# Mutating a helical minibinder against a Comamonadaceae Prop effector

This site on the Prop effector from Comamonadaceae mixes exposed leucines and aromatic rings with many arginines. A binder must cover the nonpolar patches while leaving the charged groups with partners or access to water.

Target sequence: MSTETSTAPETVETPAAAPARKTRAARTAEALPVLEKLFALYPALFGAEFLPLKRGIFQDLMQAHPDAFDKASLKEALSVHTRSTRYLQAMASAKPRHDLQLQAVEPVAPEHVYSAVIELYRRRQMRKQPDALSRLQRELTHAVQASGLGRMEYLGLAGNPEPEVAAALEEVLAQVERLRAKDAALLQAFDAAGQTVMEFAFAYGVPATQVRSMLKRNGRSDA

Starting binder, 82 residues in three helices: NDEEDRKELRKLKKKVKKKYTKLIKAIEKSGSSGSKKEKKLAKAQMEYLLDVIQSYLDNIGDDDDAEDDRFRKRFGFDDDDR

A model of the two together, with the target as the first chain:
């Protein structure tokens, strides 16, 4: 009944977003020159390496290059870019979003990291890659660790996945819980010792790399 | 339709491969200092563009409007469409 607050004036429902959906081939063919231009300008973001993009990057590109891009073409190219497998790999790795100066500016939300991991799994299954499940488990482990979320929070984020994904996630959550418990015990011992990493590792009988990894996972640096 | 779209996407992959193979050969022939870096970048760009096309090939049959919305919400960037 009241869905029409924003009415007939073309200002609201102008064709800015929508209208003629082209074939995928046409969309891709039109996006390629724009993607090539983006690669030439910013190879570290758009093809040589892949980093999640700052959410305001569209406006940054228009402002930095006011004569280089048509607004609609740039939106389409960025949409095509963010659908690529290589971009999804960056998202799944939980790398932060970066601006045009390659500065990390915000994290990728844990639900989007998870969604990227699941989409990559789906694509690997479609290509019948035999390592799809082991990669899913490894990527989920990293995603859960990077999220900082507990079991219940992460299960809420994952919803109701397919049985194979659900089983992998339960195993990953159990593994991460065990690692966190080991980290808590090791961190408590390290803090109580008041030693350098090397001194503590020798005295406690663990590799120094294990101590450093634990400290990094817990947002600490050795003194 | 989907069959015609697949055929056109495969043609586009072939065109990209052809274009970048020619570019890489031209870089090799130039022999200039830095040509190794230029070759590496050209190969990276080719692989990326082929991945873009392959992502659409893998998803032929899906509702494109729903897929675009899903990807924009989950992985994308802000724009004036919000």
């Amino acid at each position: 009944m009241s869905t029409e607050t924003s009415t007939a004036p073309e200002t609201v429902e102008t064709p800015a977003a929508a209208p003629a959906r082209k074939t995928r081939a046409a969309r891709t063919a039109e996006a390629l020159p724009v993607l090539e231009k983006l690669f030439a300008l910013y190879p570290a973001l758009f093809g040589a390496e892949f980093l999640p993009l700052k959410r305001g990057i569209f406006q940054d590109l228009m402002q930095a290059h006011p004569d280089a891009f048509d607004k609609a073409s740039l939106k389409e190219a960025l949409s095509v870019h963010t659908r690529s497998t290589r971009y999804l790999q960056a998202m799944a790795s939980a790398k932060p979003r970066h601006d045009l100066q390659l500065q990390a500016v915000e994290p990728v939300a844990p639900e989007h990291v998870y969604s990227a991991v699941i989409e990559l799994y789906r694509r690997r299954q479609m290509r019948k890659q035999p390592d799809a499940l082991s990669r899913l488990q490894r990527e989920l482990t990293h995603a859960v660790q990077a999220s900082g979320l507990g079991r219940m929070e992460y299960l809420g984020l994952a919803g109701n996945p397919e049985p194979e994904v659900a089983a992998a996630l339960e195993e990953v959550l159990a593994q991460v819980e065990r690692l966190r418990a080991k980290d808590a015990a090791l961190l408590q011992a390290f803090d109580a010792a008041g030693q350098t990493v090397m001194e503590f590792a020798f005295a406690y009988g663990v590799p120094a790399t294990q101590v450093r990894s634990m400290l990094k996972r817990n947002g600490r640096s050795d003194a | 339709n989907d069959e015609e779209d697949r055929k056109e996407l495969r043609k586009l992959k072939k065109k990209v491969k052809k274009k970048y193979t020619k570019l890489i050969k031209a870089i090799e022939k130039s022999g200039s200092s830095g040509s190794k870096k230029e070759k590496k970048l050209a190969k990276a760009q080719m692989e990326y563009l082929l991945d873009v096309i392959q992502s659409y090939l893998d998803n032929i049959g899906d509702d494109d409007d729903a897929e675009d919305d899903r990807f924009r919400k989950r992985f994308g960037f802000d724009d004036d469409d919000r």

All structures and outcomes here are computed, reflecting predicted interface quality with no experiment behind them. Each mutant is compared with the template, the best design so far, and its mutations are carried forward only if it ranks higher. Mutated residues belong to the binder, and their contact partners to the target.

## Tyrosine 48 to arginine, glutamate 67 to tyrosine

Tyr48, in helix 2, lies against target Leu35, Gly47 and Phe50 and hydrogen-bonds to His81; Glu67, in helix 3, grazes Arg83. The pair is predicted to be neutral. Arg48 keeps those contacts, suggesting that its long side chain can substitute for the ring. Tyr67 meets target Arg83 and Arg123.

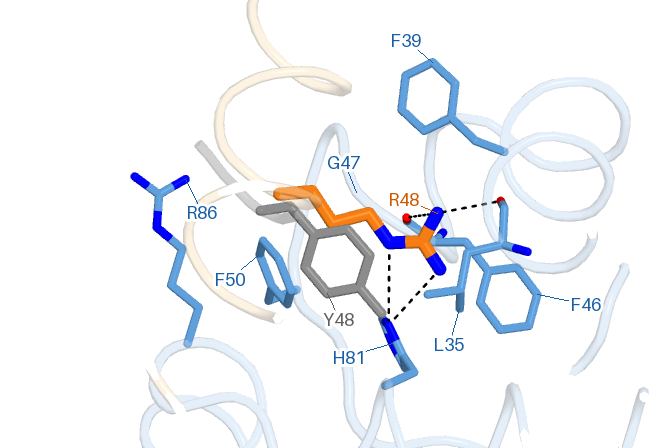
Tyrosine 48 to arginine near target Leu35, Phe50 and His81, with the old side chain gray, the new orange and target residues blue. In every panel, a dashed line is a polar contact in that particular model; only those that persist from model to model count as bonds in the text.

## Glutamine 45 to leucine, phenylalanine 75 to glutamine

Gln45, in helix 2, touches target Phe39; Phe75, in helix 3, covers Leu88, Met91, Ser115 and Ala116. This mutant ranks higher and becomes the template. Leu45 contacts target Glu36 and Phe39, and binder Ala44 joins it on that ring, while Gln75 makes little contact. Better nonpolar coverage may help, but neither mutation is tested alone.

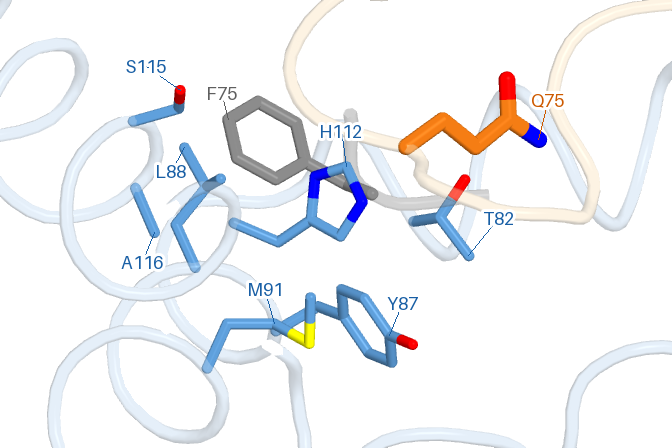
Phenylalanine 75 to glutamine near target Leu88, Met91 and His112.

## Aspartate 51 to tryptophan, asparagine 59 to histidine

In helix 2, Asp51 forms a salt bridge with target Arg86, and Asn59 contacts Arg24 and Arg123. The combination is predicted to be strongly deleterious. Trp51 lies against target Phe50, Thr85 and Arg86, and His59 hydrogen-bonds to Arg123. Trading a charge pair for a bulky ring is the likeliest cause.

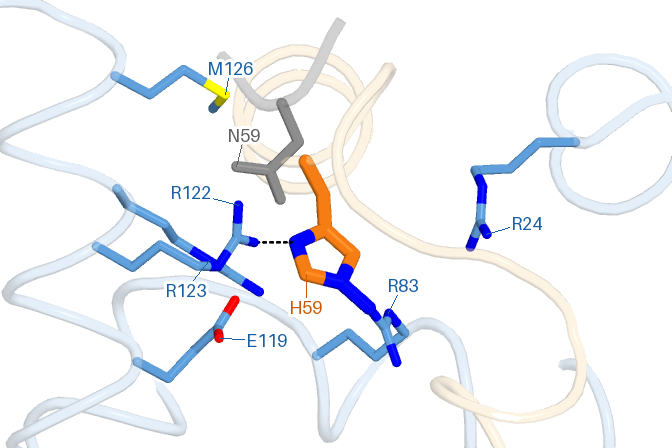
Asparagine 59 to histidine near target Arg24 and Arg123.

## Leucine 9 to proline, leucine 12 to asparagine, aspartate 65 to proline

In helix 1, Leu9 touches target Ala25, and Leu12 covers Thr28, Ala29 and Leu32; Asp65, in helix 3, pairs with Arg21. The mutant is predicted to bind worse. Asn12 only brushes Ala29, and Pro65 touches Arg21 without a salt bridge. Lost packing probably contributes, and both prolines may strain their helices.

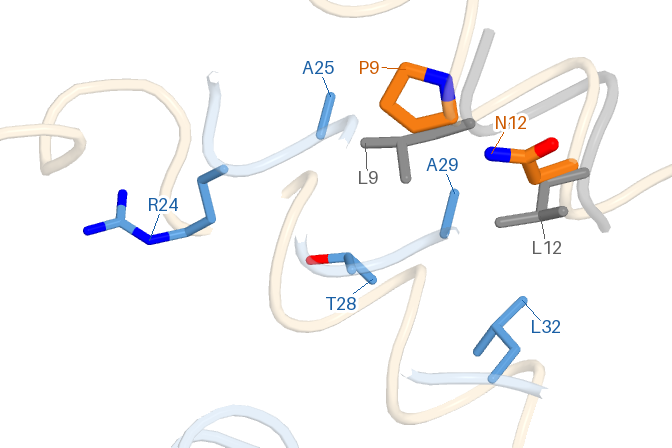
Leucine 9 to proline and leucine 12 to asparagine near target Ala25, Ala29 and Leu32.

## Aspartate 62 to asparagine, glutamate 67 to glutamine

Loop residue Asp62 contacts target Arg24 and Met126, while Glu67 now forms a salt bridge with Arg83. The double mutant ranks lower. Asn62 retains little contact, Gln67 keeps a hydrogen bond to Arg83, and nearby salt bridges to target Arg21 disappear. This arginine-rich surface seems to favor negative charge.

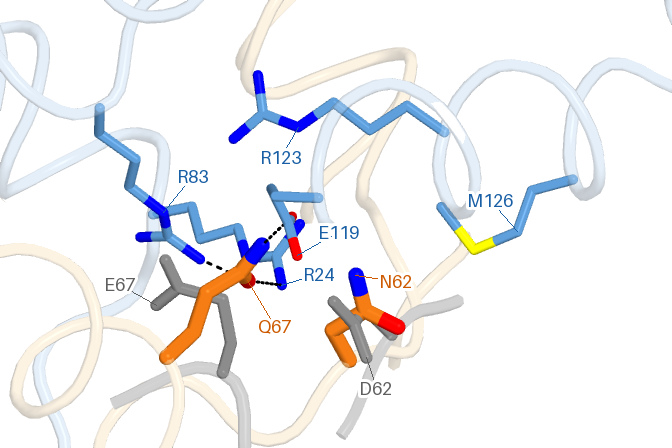
Aspartate 62 to asparagine and glutamate 67 to glutamine near target Arg24 and Arg83.

## Isoleucine 60 to asparagine, arginine 74 to lysine

Loop residue Ile60 hardly reaches the target. Arg74, in helix 3, pairs with target Glu119 but sits near Arg83 and Arg123. The ranking is essentially unchanged. Asn60 touches target Met126, while Lys74 loses the salt bridge and lies near Arg122, so charge repulsion may persist.

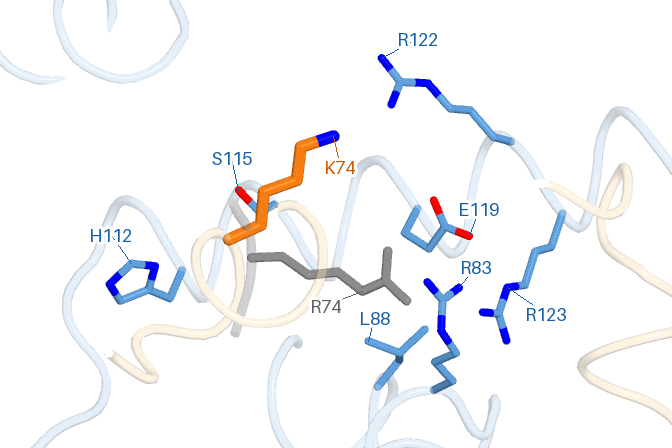
Arginine 74 to lysine near target His112, Glu119 and Arg122.

## Tyrosine 56 to arginine, isoleucine 60 to valine

Tyr56, in helix 2, rests on target Arg24, Val80 and Arg83; Ile60 is peripheral. These mutations are predicted to be neutral together. Arg56 hydrogen-bonds to target Thr28, a gain perhaps offset by repulsion from Arg24, Arg27 and Arg83. Val60 stays at the margin.

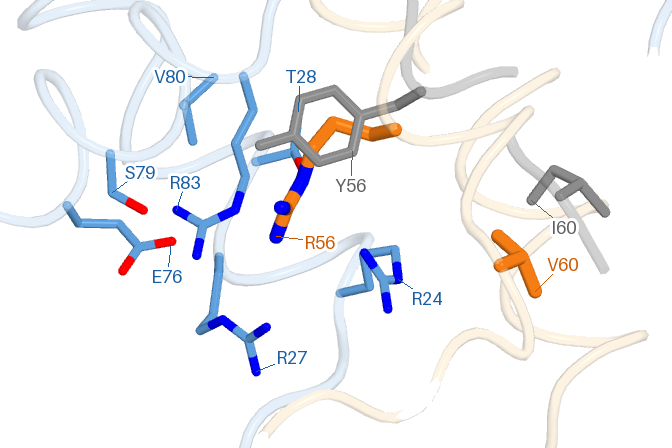
Tyrosine 56 to arginine and isoleucine 60 to valine near target Arg24, Thr28 and Arg83.

## Leucine 45 to isoleucine, aspartate 58 to glutamate, phenylalanine 77 to methionine

Leu45 contacts target Glu36 and Phe39, Asp58 in helix 2 pairs with Arg127, and loop residue Phe77 has no lasting partner. The result is a much poorer predicted binder. Ile45 loses Glu36, Glu58 keeps the salt bridge, and Met77 skims target Thr82. These small changes do not explain so large a drop.

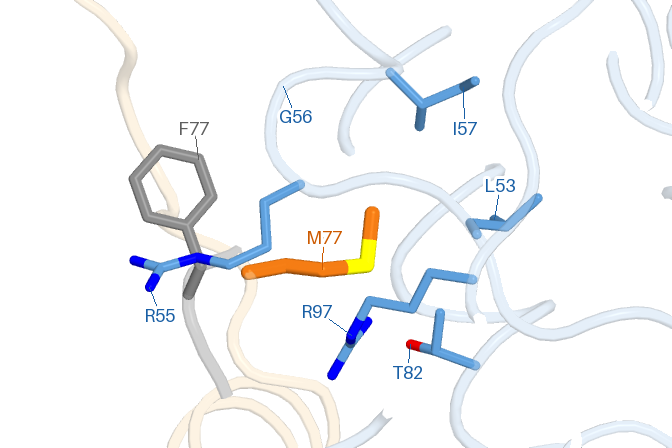
Phenylalanine 77 to methionine near target Arg55 and Thr82.

## Serine 55 to aspartate, aspartate 81 to alanine

Ser55, in helix 2, hydrogen-bonds to target Thr85; Asp81, in the tail, has no stable contact. The mutant ranks level with the template. Asp55 keeps Thr85 and adds salt bridges to target Arg123 and Arg127, possibly offset by packing lost earlier in helix 2.

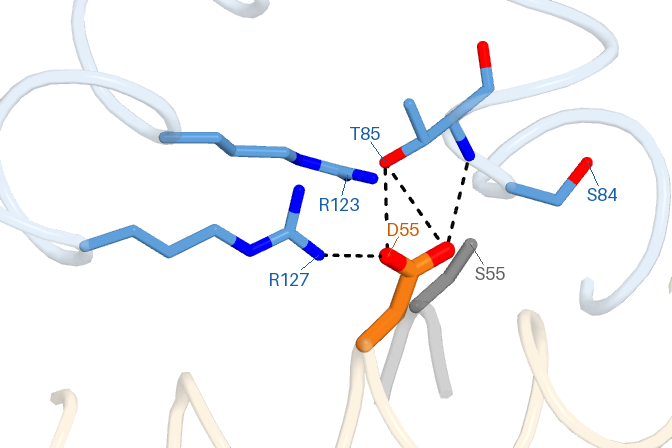
Serine 55 to aspartate near target Thr85, Arg123 and Arg127.

## Aspartate 5 to tyrosine, glycine 76 to glutamine

Asp5, in helix 1, hydrogen-bonds to the backbone of target Arg24 and Ala25; loop residue Gly76 grazes Arg97 and His112. The mutations are predicted to destabilize the complex. Gln76 gains hydrogen bonds to target Arg55 and His112, but Tyr5 disengages. The aspartate probably caps the start of a target helix, a role tyrosine suits poorly.

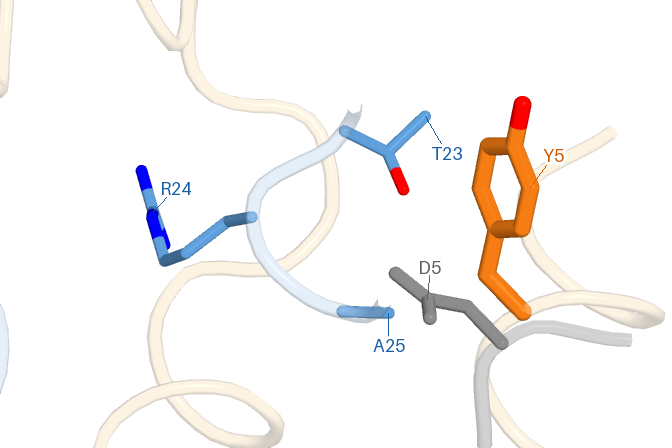
Aspartate 5 to tyrosine near target Thr23, Arg24 and Ala25.

## Tyrosine 56 to glutamine, isoleucine 60 to valine, arginine 74 to isoleucine

Tyr56 rests on target Arg24, Val80 and Arg83, Ile60 is peripheral, and Arg74 pairs with Glu119 amid target arginines. Predicted to be beneficial, this set becomes the template. Gln56 hydrogen-bonds to target Arg24, Val60 remains marginal, and Ile74 fits against Ser115, Ala116 and Glu119. Relieved repulsion and the new hydrogen bond are plausible contributors, though their shares are unknown.

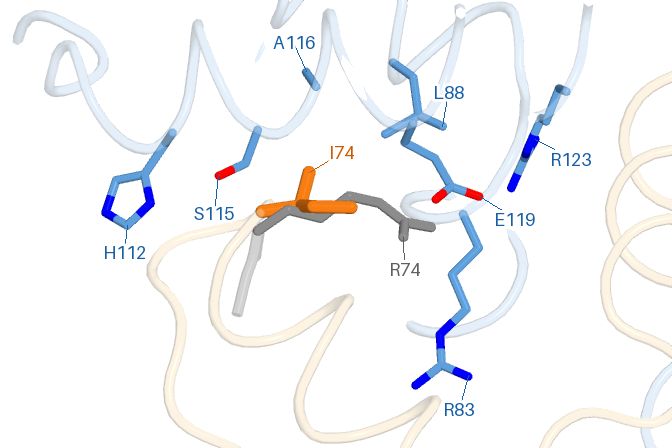
Arginine 74 to isoleucine near target Ser115, Ala116 and Glu119.

## Leucine 45 to glutamine, aspartate 69 to lysine, arginine 82 to aspartate

Leu45 contacts target Glu36 and Phe39, Asp69 in helix 3 lacks a partner, and terminal Arg82 makes backbone hydrogen bonds with Ile57 and Phe58. Predicted binding is about the same. Gln45 retains Phe39, Lys69 stays free, and the Asp82 backbone bonds to target Gln59. Leucine therefore appears dispensable at 45 in this combination.

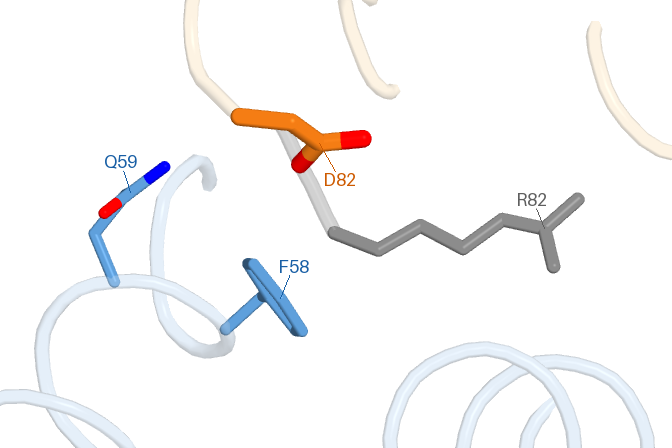
Arginine 82 to aspartate near target Phe58 and Gln59, with the old binder overlaid on the new pose.

## Leucine 9 to lysine, glutamate 47 to alanine, arginine 82 to histidine

Leu9 now covers target Arg24, Ala25 and Thr28, Glu47 in helix 2 pairs with Arg86, and Arg82 holds Ile57 and Phe58. This mutant ranks lower. Lys9 loses Thr28, Ala47 has no lasting partner, and His82 moves to target Leu78. Adding positive charge beside Arg24 and removing a salt bridge could both be costly.

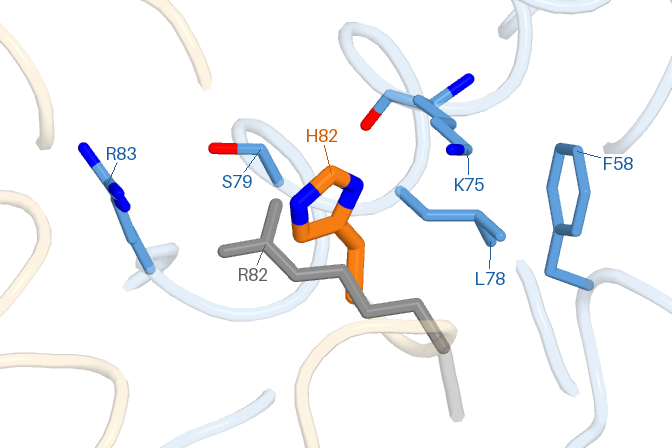
Arginine 82 to histidine near target Phe58, Leu78 and Ser79.

## Leucine 45 to glutamine, glutamine 56 to methionine, isoleucine 74 to lysine

Leu45 touches target Glu36 and Phe39, Gln56 hydrogen-bonds to Arg24, and Ile74 covers Ser115, Ala116 and Glu119. Together the mutations are predicted to be deleterious. Gln45 keeps only Phe39, Met56 packs without the hydrogen bond, and Lys74 leaves the surface. Since Gln45 is tolerated in an earlier mutant, positions 56 and 74 are the likelier causes.

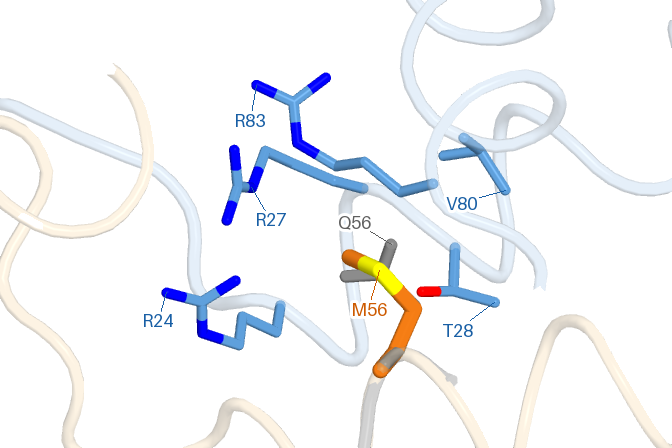
Glutamine 56 to methionine near target Arg24 and Thr28.

## Glutamate 8 to leucine, asparagine 59 to alanine

Glu8, in helix 1, brushes target Ala25, and Asn59 bonds to Arg24 through its own backbone. The predicted effect is neutral. Leu8 settles against Ala25, and Ala59 preserves the backbone bond, suggesting that the asparagine side chain adds little.

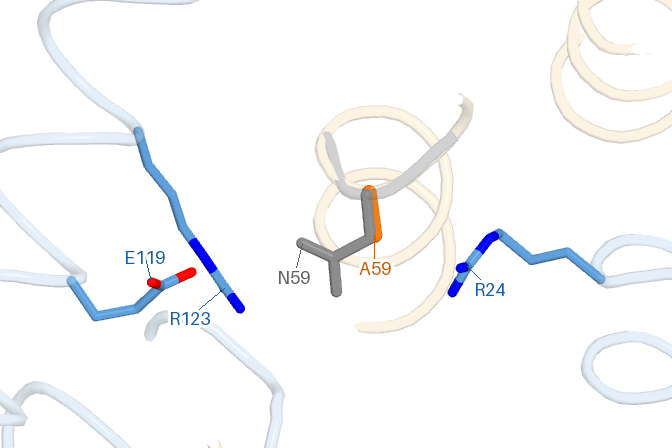
Asparagine 59 to alanine near target Arg24, Glu119 and Arg123.

## Serine 55 to glutamate, asparagine 59 to arginine, aspartate 80 to tyrosine

Ser55 hydrogen-bonds to target Thr85 and Arg123, Asn59 to Arg24, and Asp80 in the tail pairs with Lys75. The mutant ranks about equal to the template. Glu55 gains a salt bridge to Arg123, Arg59 approaches target arginines, and Tyr80 touches Lys75 without pairing charges. Gains and losses may cancel.

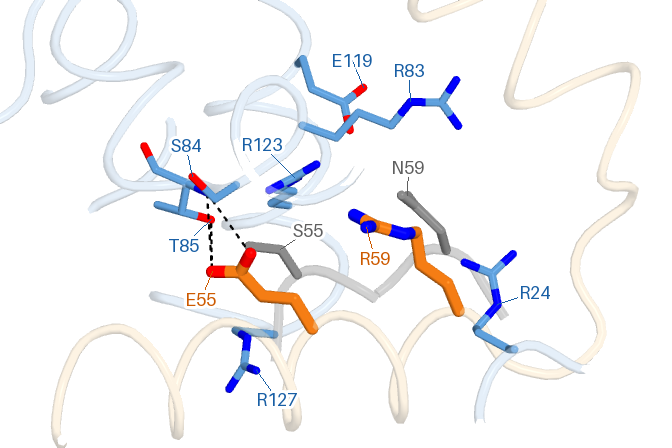
Serine 55 to glutamate and asparagine 59 to arginine near target Arg24, Thr85 and Arg123.

## The resulting design and what the target favors

The best design carries glutamine 45 to leucine, tyrosine 56 to glutamine, isoleucine 60 to valine, arginine 74 to isoleucine and phenylalanine 75 to glutamine. It ranks far higher than the start, and its interface is predicted with confidence.

Final sequence: NDEEDRKELRKLKKKVKKKYTKLIKAIEKSGSSGSKKEKKLAKALMEYLLDVIQSQLDNVGDDDDAEDDRFRKIQGFDDDDR

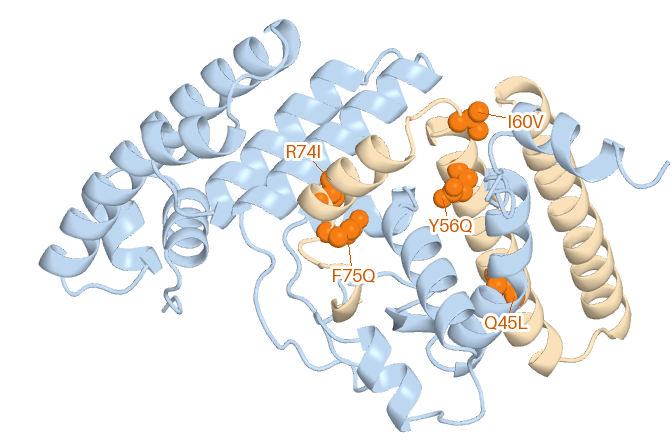
The final complex, with the target pale blue, the binder pale orange and side chains that differ from the start as orange spheres.

The predictions favor nonpolar side chains at binder positions 9 and 12, against the target helix from Ala25 to Leu32. In helix 2, binder Leu41, Leu45, Leu49 and Val52 cover target Phe39, Leu35 and Val80, while position 48 suits a large side chain that also hydrogen-bonds to His81. Glutamine at 56 and isoleucine at 74 are favored together.

Around this core, the predictions favor aspartate at binder position 5 for the target backbone, and acids at 47, 51, 62 and 67 near target arginines, although an extra acid at 55 brings no net gain. They disfavor removing those acids, placing prolines in helices or adding bulk at 51. Even conservative swaps at 45, 58 and 77 fare badly together. Because every mutant combines mutations, each single-position preference remains an inference.